Interviewer: The target is R00369, an uncharacterized protein from Rhizobium meliloti. Its sequence is: MLYAVLCYNDESVTSAWSKEEDERVMRDLSAVQRKYVEAGKLGPVARLVPTTAAATLRHSAGETIVMDGPFAETKEQLLGFYLIDCASLDEALDFARDLSNANPSTGSYEVRPLALYKPGELPS

The starting design is a 67-residue minibinder: GLNPAELQRFQEDLLREARARDLTHNQVGGILQSAVDQGVISRRQARLAMLWVIENLTEEERRRFLR

Predicted structure:
């Protein structure tokens, strides 16, 4: 069944990485991705630009408004997500542990099964 | 916040720095957030500056920037 792995971290930490640290994390994350691609388990992967580029549409007083920034100020911000095909929550958590080991910074990984998946027709 | 001419210069300087130092979107995001925290730019101007940098990079530069 499909699980979403929602990746969170403190943008003040990730933005402060040296070039060397950034390159090492990217290599280690790529290795995790390859492992699960080769196992036929990795679905869509998306990485987000930081919340400085975010805008939020919200209902307020019977109208919609667009605010600059994320929907709320938080300690950790959504960086991106993975969709993964796992036999169990434990397997999805093993994948999240592999991601965590590739990125030694503080961070959080929220794992939830998908209720619905429609892949759509986006350009590859 | 900055006036339009100042914002344009800020965006151009940011693009030059991003190229010269091979900065990522995370690092530029941090620079922009710091400028917002210091009151130099608004949050709206930070969003506009990030999008402007992405739009003005070459395709090859963008792949490295958005890694």
């Amino acid at each position: 069944m499909l699980y979403a792995v929602l990746c969170y971290n403190d943008e003040s930490v990730t933005s402060a990485w040296s070039k060397e640290e950034d390159e090492r994390v990217m290599r280690d994350l790529s290795a995790v991705q390859r492992k699960y691609v080769e196992a036929g388990k990795l679905g869509p992967v998306a990485r987000l630009v930081p919340t400085t580029a975010a805008a939020t549409l919200r209902h307020s007083a019977g109208e919609t408004i667009v605010m600059d920034g994320p929907f709320a100020e938080t300690k950790e911000q959504l960086l991106g997500f993975y969709l993964i095909d796992c036999a169990s929550l434990d397997e999805a958590l093993d994948f999240a542990r592999d991601l965590s080991n590739a990125n030694p910074s503080t961070g959080s990984y929220e794992v939830r099964p998908l209720a619905l998946y429609k892949p759509g027709e986006l350009p590859s | 916040g900055l006036n339009p001419a100042e914002l344009q210069r800020f965006q151009e300087d940011l693009l030059r720095e991003a190229r010269a130092r091979d900065l990522t979107h995370n690092q530029v995001g941090g620079i922009l957030q710091s400028a917002v925290d210091q009151g130099v730019i608004s949050r709206r101007q930070a969003r506009l500056a990030m999008l402007w940098v992405i739009e003005n990079l070459t395709e090859e530069e963008r792949r490295r920037f958005l890694r």

Where does it sit on the target?

Designer: The site takes in a stretch from target Thr14 to Asp22, another from Arg47 to Ala55, and a third from Asp68 to Glu73. The structures are computed models, and every effect on binding is predicted from them rather than measured.

Interviewer: Each round mutates the best design so far, beginning with Q27E/R43L/R47H/M50W. Is that favourable for binding?

Designer: Binder Gln27, on helix 2, hydrogen-bonds to the backbone of target Trp17. On helix 3, Arg43 forms a salt bridge with target Glu73, and Met50 rests on target Val49 and Ala53. Binder Arg47 pairs with target Asp68, touches Ala53 and Ala55, and bonds backbone to backbone with Thr52. The prediction is strongly unfavourable, with no reliable pose. Removing both arginines may matter, but the four effects can't be separated.

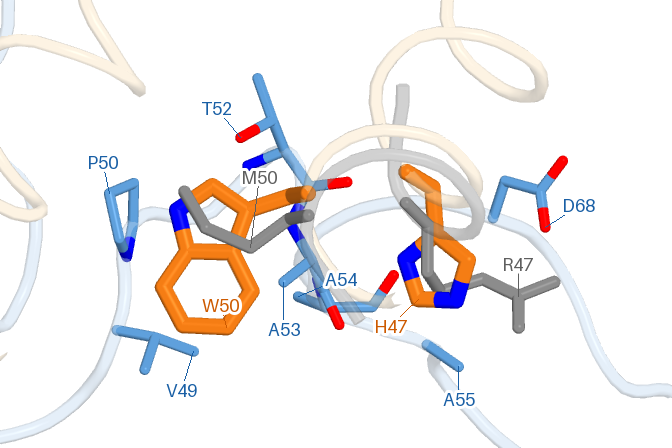
R47H and M50W near target Val49, Ala53 and Asp68, with old side chains gray, new ones orange and target residues blue. Each close-up shows one of several predicted models, with close polar atoms joined by dashes; a bond that most other predictions lack is treated as absent in the text.

Interviewer: Does R43H alone give a stronger binder, a weaker one or no change?

Designer: It replaces the partner of target Glu73, and the binder is predicted to be weaker. Histidine lies against target Thr52 and Asp68, but the salt bridge goes, as do links to target Lys19 and Trp17. Short and mostly neutral, it probably can't substitute for arginine's long, positive side chain.

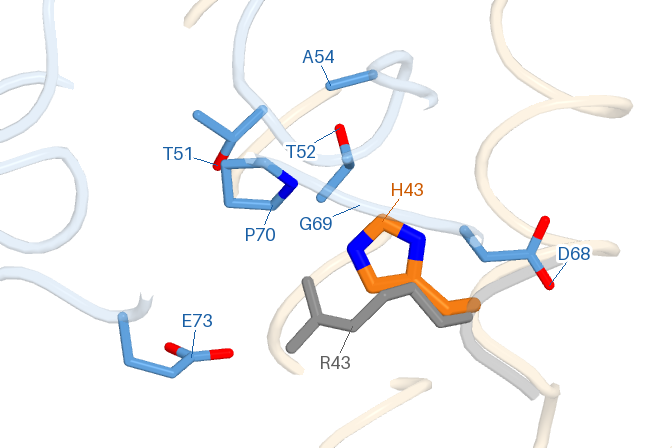
R43H beside target Thr52, Asp68 and Glu73.

Interviewer: Would R43N/R44E/M50I/R67W weaken binding?

Designer: Besides Arg43 and Met50, this replaces binder Arg44, which leans on target Asp68, and Arg67, which bonds with target Asp22 and Arg47. Yes, predicted binding is far weaker, and the placement is uncertain. Trading away three positive charges near target acids is a plausible cause.

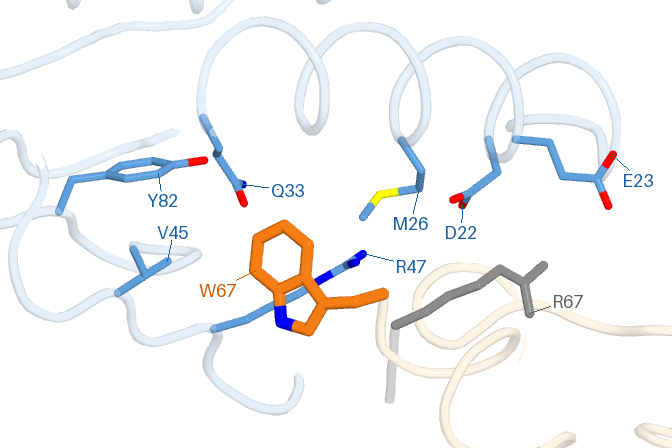
R67W with target Asp22, Met26 and Arg47.

Interviewer: Is Q27E/G29W/R47H/M50W favourable or unfavourable?

Designer: Binder Gly29 grazes target Pro50 and Thr52, while the other three reach target Trp17, Asp68 and Val49, respectively. The set is computed to be very unfavourable. With no dependable pose, contacts can't explain why.

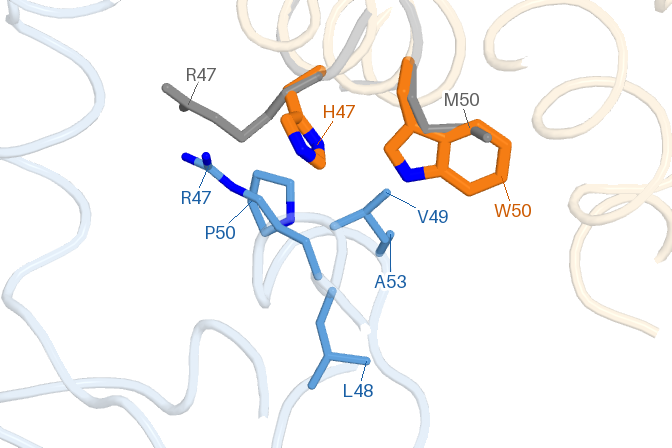
R47H and M50W near target Val49 and Ala53, with the old binder overlaid on the new pose.

Interviewer: How would you sort H25F/R44N/R47H/M50W: stronger, weaker or unchanged?

Designer: Binder His25 sits against target Pro50, both arginines meet target Asp68, and Met50 covers target Val49 and Ala53. Weaker, by prediction. No clear pose emerges, though losing positive charge around Asp68 could contribute.

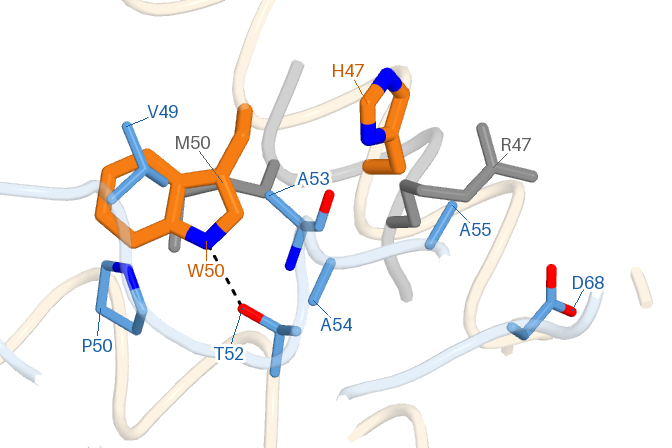
M50W and R47H beside target Val49, Ala53 and Asp68.

Interviewer: Does R44Y make a weaker binder?

Designer: Binder Arg44 rests against target Asp68. The mutant is predicted to be no weaker, just about equivalent, and isn't kept. Tyrosine preserves that contact and adds a backbone hydrogen bond there, while binder Arg67 loses its bond to target Arg47. The two changes may cancel.

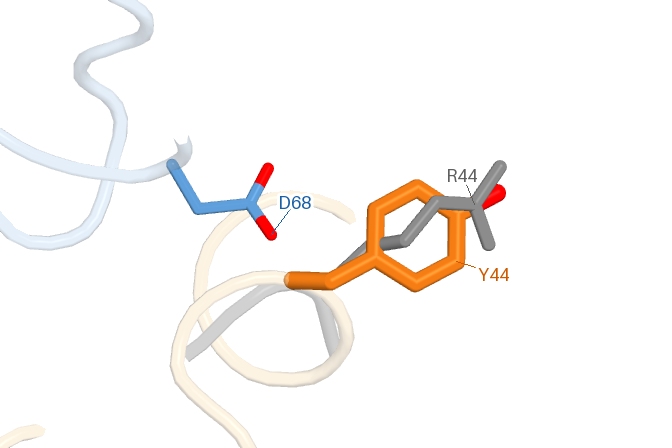
R44Y next to target Asp68.

Interviewer: Is D22Q/H25E/M50Q/F65R favourable?

Designer: Binder Asp22 forms a salt bridge with target Lys19, His25 touches target Pro50, Met50 touches target Val49 and Ala53, and Phe65 has no lasting contact. It is predicted to be slightly favourable, so all four carry forward.

Binder Gln22 now hydrogen-bonds to target Lys19, Glu25 meets target Val49, and Arg65 has no steady partner. Gln50 keeps methionine's contacts and adds a hydrogen bond to target Thr52. Binder Thr24 and Asn26 join the interface, while Arg67 loses its bonds. Glutamine may suit position 50 by offering similar length with a polar tip, but its contribution isn't isolated.

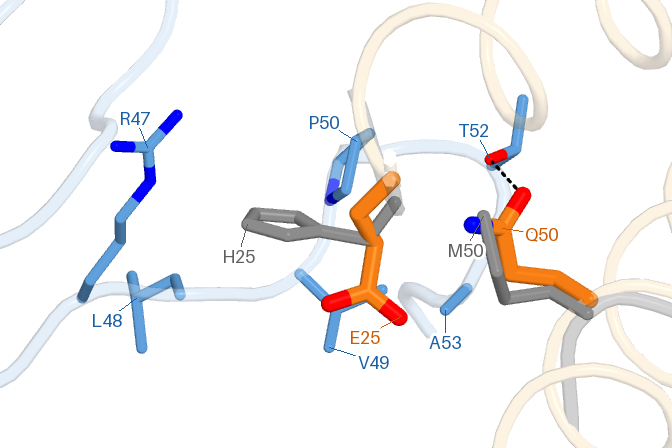
M50Q and H25E around target Val49, Pro50 and Thr52.

Interviewer: Where does Q33N fall: stronger, weaker or no change?

Designer: Binder Gln33 now only brushes target Thr52. The prediction is a weaker binder. Asparagine brushes the same residue, and helix 3 even gains some packing, so the contacts don't explain this.

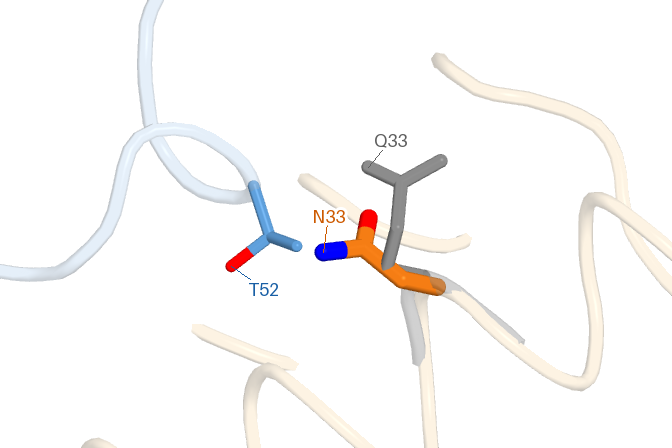
Q33N beside target Thr52.

Interviewer: Might Q27S/G29L/Q50I/I54L weaken it?

Designer: Binder Gln27 and Gln50 bond to target Trp17 and Thr52, Gly29 skims target Pro50, and Ile54 touches target Val49. Yes, modelled binding is much weaker, without a trustworthy pose. Lost hydrogen bonds or crowding could each be responsible.

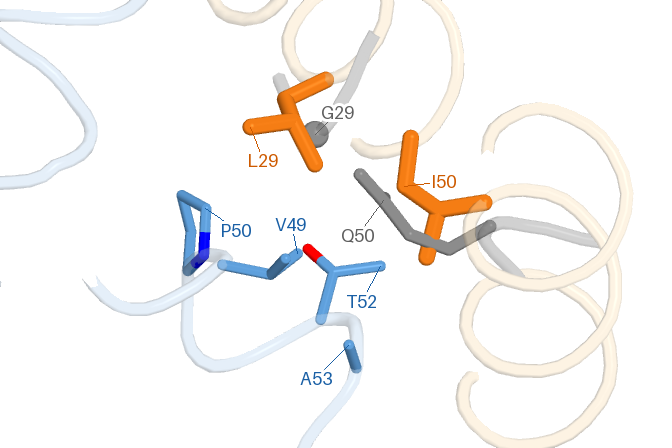
Q50I and G29L near target Val49, Pro50 and Thr52.

Interviewer: Is V53Q favourable or unfavourable?

Designer: Binder Val53, on helix 3, has no regular contact with the target. The mutation is slightly favourable in the prediction and is kept. Glutamine has no such contact either. Binder Arg47 picks up target Ala55, so any benefit is probably indirect.

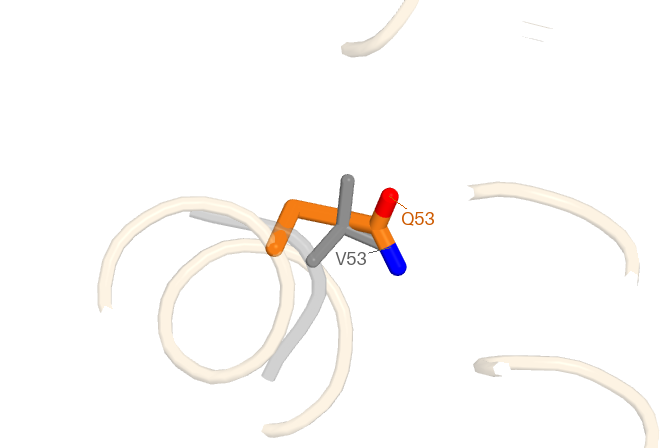
V53Q, with no target residue close enough to draw.

Interviewer: And N26Q: stronger, weaker or the same?

Designer: Binder Asn26, on helix 2, lies against target Thr14 and hydrogen-bonds to target Asp22. Expected binding is weaker. Glutamine keeps the Thr14 contact but loses the bond, and binder residues 22, 24 and 25 lose packing, although Arg67 regains its salt bridge. The extra methylene probably spoils a close polar fit.

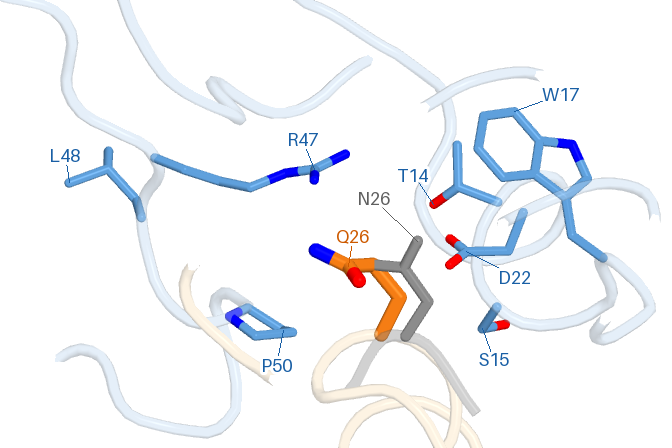
N26Q with target Thr14 and Asp22.

Interviewer: Does A46L weaken the binder?

Designer: Binder Ala46, on helix 3, just reaches target Thr52. Yes, predicted binding drops sharply, and no convincing pose remains. There may be too little room for leucine.

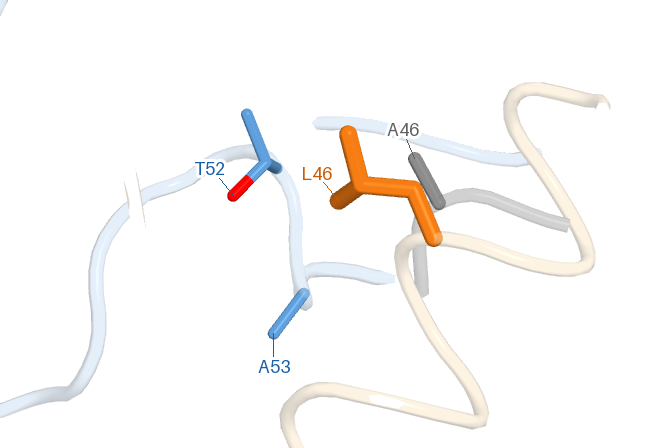
A46L beside target Thr52 and Ala53.

Interviewer: Would N26Q/R44N/R47H/Q50W be favourable?

Designer: Binder Asn26 bonds to target Asp22, the arginines engage target Asp68, and Gln50 bonds to target Thr52. The computed effect is highly unfavourable. The pose is unresolved, perhaps because several polar anchors change together.

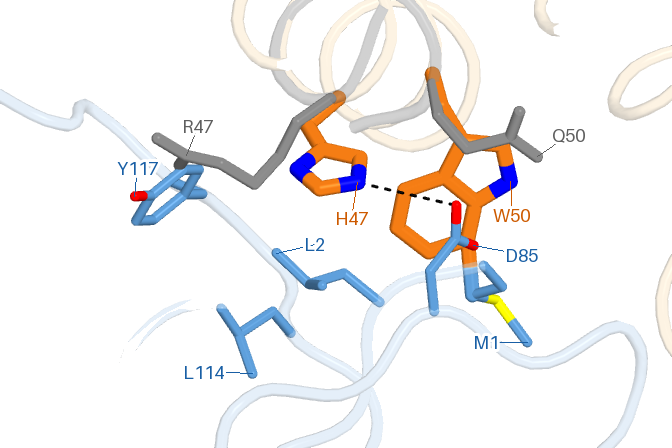
R47H and Q50W near target Met1, Asp85 and Tyr117, with the old binder overlaid on the new pose.

Interviewer: Is G1H/N3S/G29A/A35L stronger, weaker or unchanged?

Designer: Of these binder residues, only Gly29 has even a glancing contact, with target Pro50 and Thr52. The binder is predicted to be stronger, and all four mutations enter the best design so far. Ala29 settles against target Pro50, and binder Leu51 meets target Ala53, while binder Arg47 leaves target Ala55. A methyl group plausibly fills a small gap and steadies helix 2, though the other mutations may contribute.

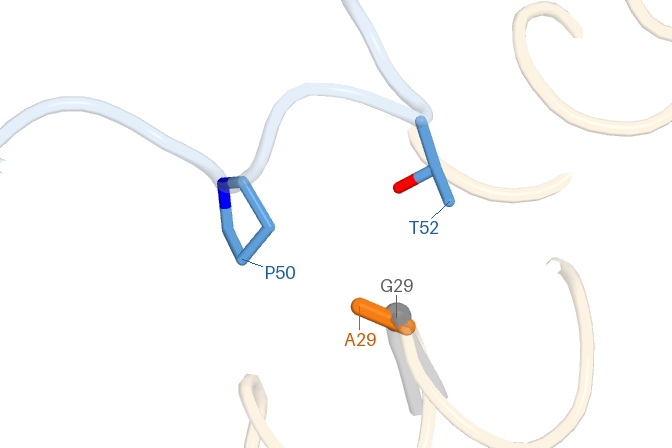
G29A beside target Pro50 and Thr52.

Interviewer: Does A29W make it weaker?

Designer: That replaces the methyl group against target Pro50. Yes, far weaker in the prediction, with no reliable placement. Tryptophan's double ring probably overfills the space.

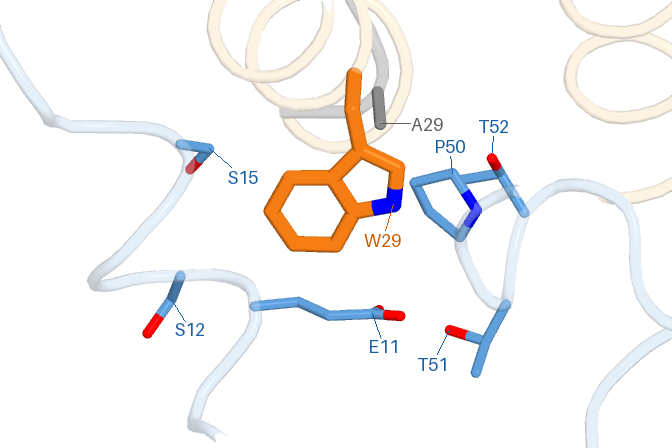
A29W near target Ser15, Pro50 and Thr52.

Interviewer: Is E25V/Q27N/R43Y/Q50M favourable or unfavourable?

Designer: Binder Glu25 lies across target Val49 and Pro50, while the others bond with target Trp17, Glu73 and Thr52, respectively. It is predicted to be very unfavourable. The pose is doubtful, so blaming lost polar contacts is only an inference.

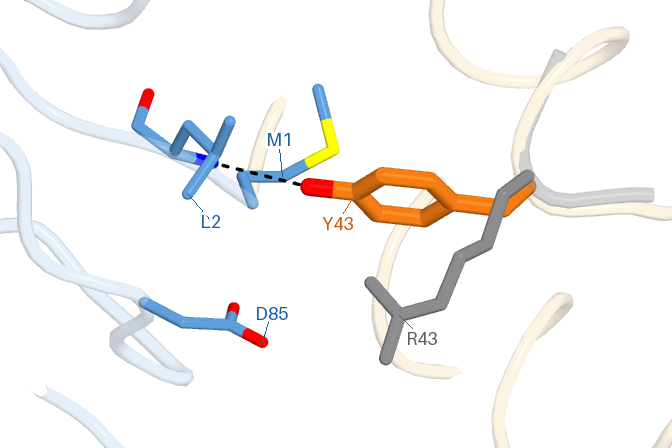
R43Y near target Met1, Leu2 and Asp85, with the old binder overlaid on the new pose.

Interviewer: How does R47Y sort: stronger, weaker or no change?

Designer: Binder Arg47 has its backbone bond to target Thr52, contact with Ala53 and salt bridge with Asp68. Much weaker, as modelled, and without a settled pose. Tyrosine could in principle make the backbone bond, so arginine's charge and flexible shape probably matter.

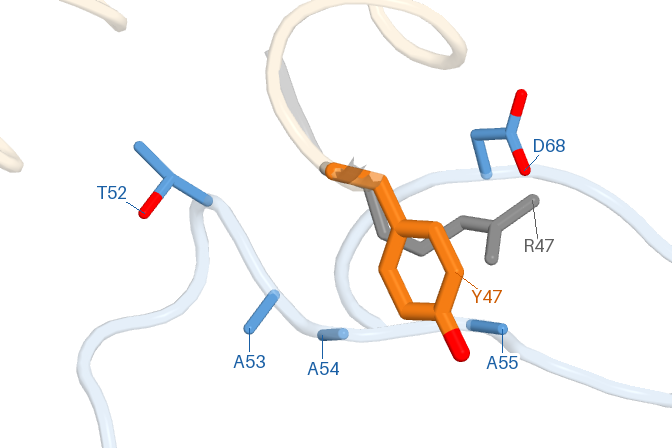
R47Y with target Thr52, Ala53 and Asp68.

Interviewer: Would N26Q/Q27E/A29W/R44N weaken binding?

Designer: These binder residues contact target Asp22, Trp17, Pro50 and Asp68, respectively, with Arg44 now forming a salt bridge. Yes, predicted binding is far weaker, and no pose is credible. That fits the setbacks from N26Q and A29W individually, but leaves the other two effects unknown.

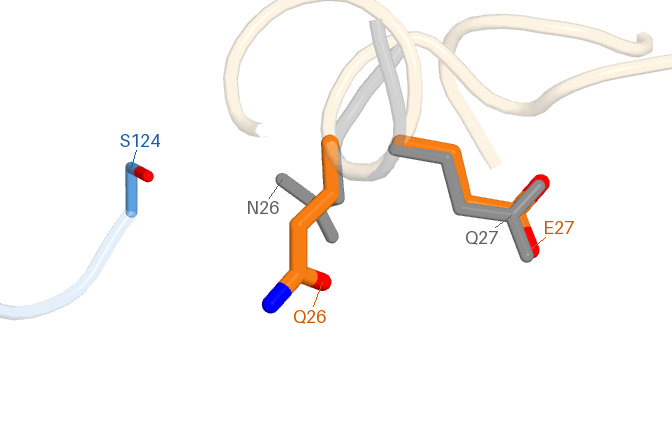
N26Q and Q27E near target Ser124, with the old binder overlaid on the new pose.

Interviewer: Which design comes out best overall?

Designer: The one combining D22Q/H25E/M50Q/F65R, V53Q and G1H/N3S/G29A/A35L: HLSPAELQRFQEDLLREARARQLTENQVAGILQSLVDQGVISRRQARLAQLWQIENLTEEERRRRLR

Its predicted binding is far better than the starting design's, with moderate confidence in the modelled interface.

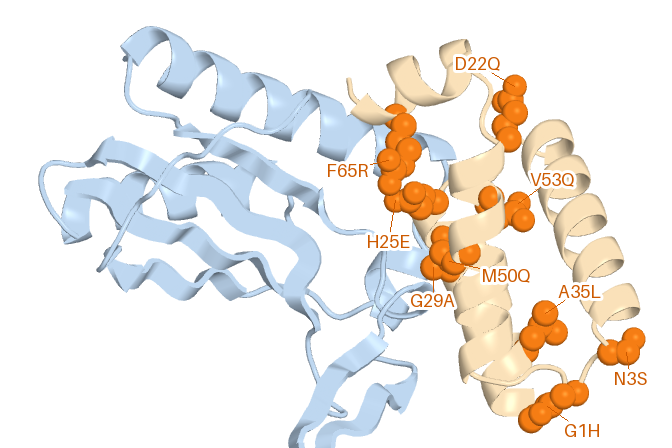
The final complex, with the target pale blue, the binder pale orange and side chains that differ from the start as orange spheres.

Interviewer: So what does this target want from a binder?

Designer: The predictions favour long, positive side chains facing target Asp68 and Glu73, especially binder Arg43 and Arg47. Position 44 is more forgiving and accepts tyrosine.

They also favour amides of suitable length: binder Asn26 for target Asp22, Gln27 for the target's Trp17 backbone, and Gln50 for target Thr52, though only Asn26 is tested alone. Around target Val49, Pro50 and Ala53, packing comes from binder Glu25, Ala29, Gln50, Leu51 and Ile54.

Small side chains are favoured at binder positions 29 and 46, where alanine fits. By these predictions, the things to avoid are bulk at those two positions, lengthening Asn26, and giving up the arginines at 43 and 47.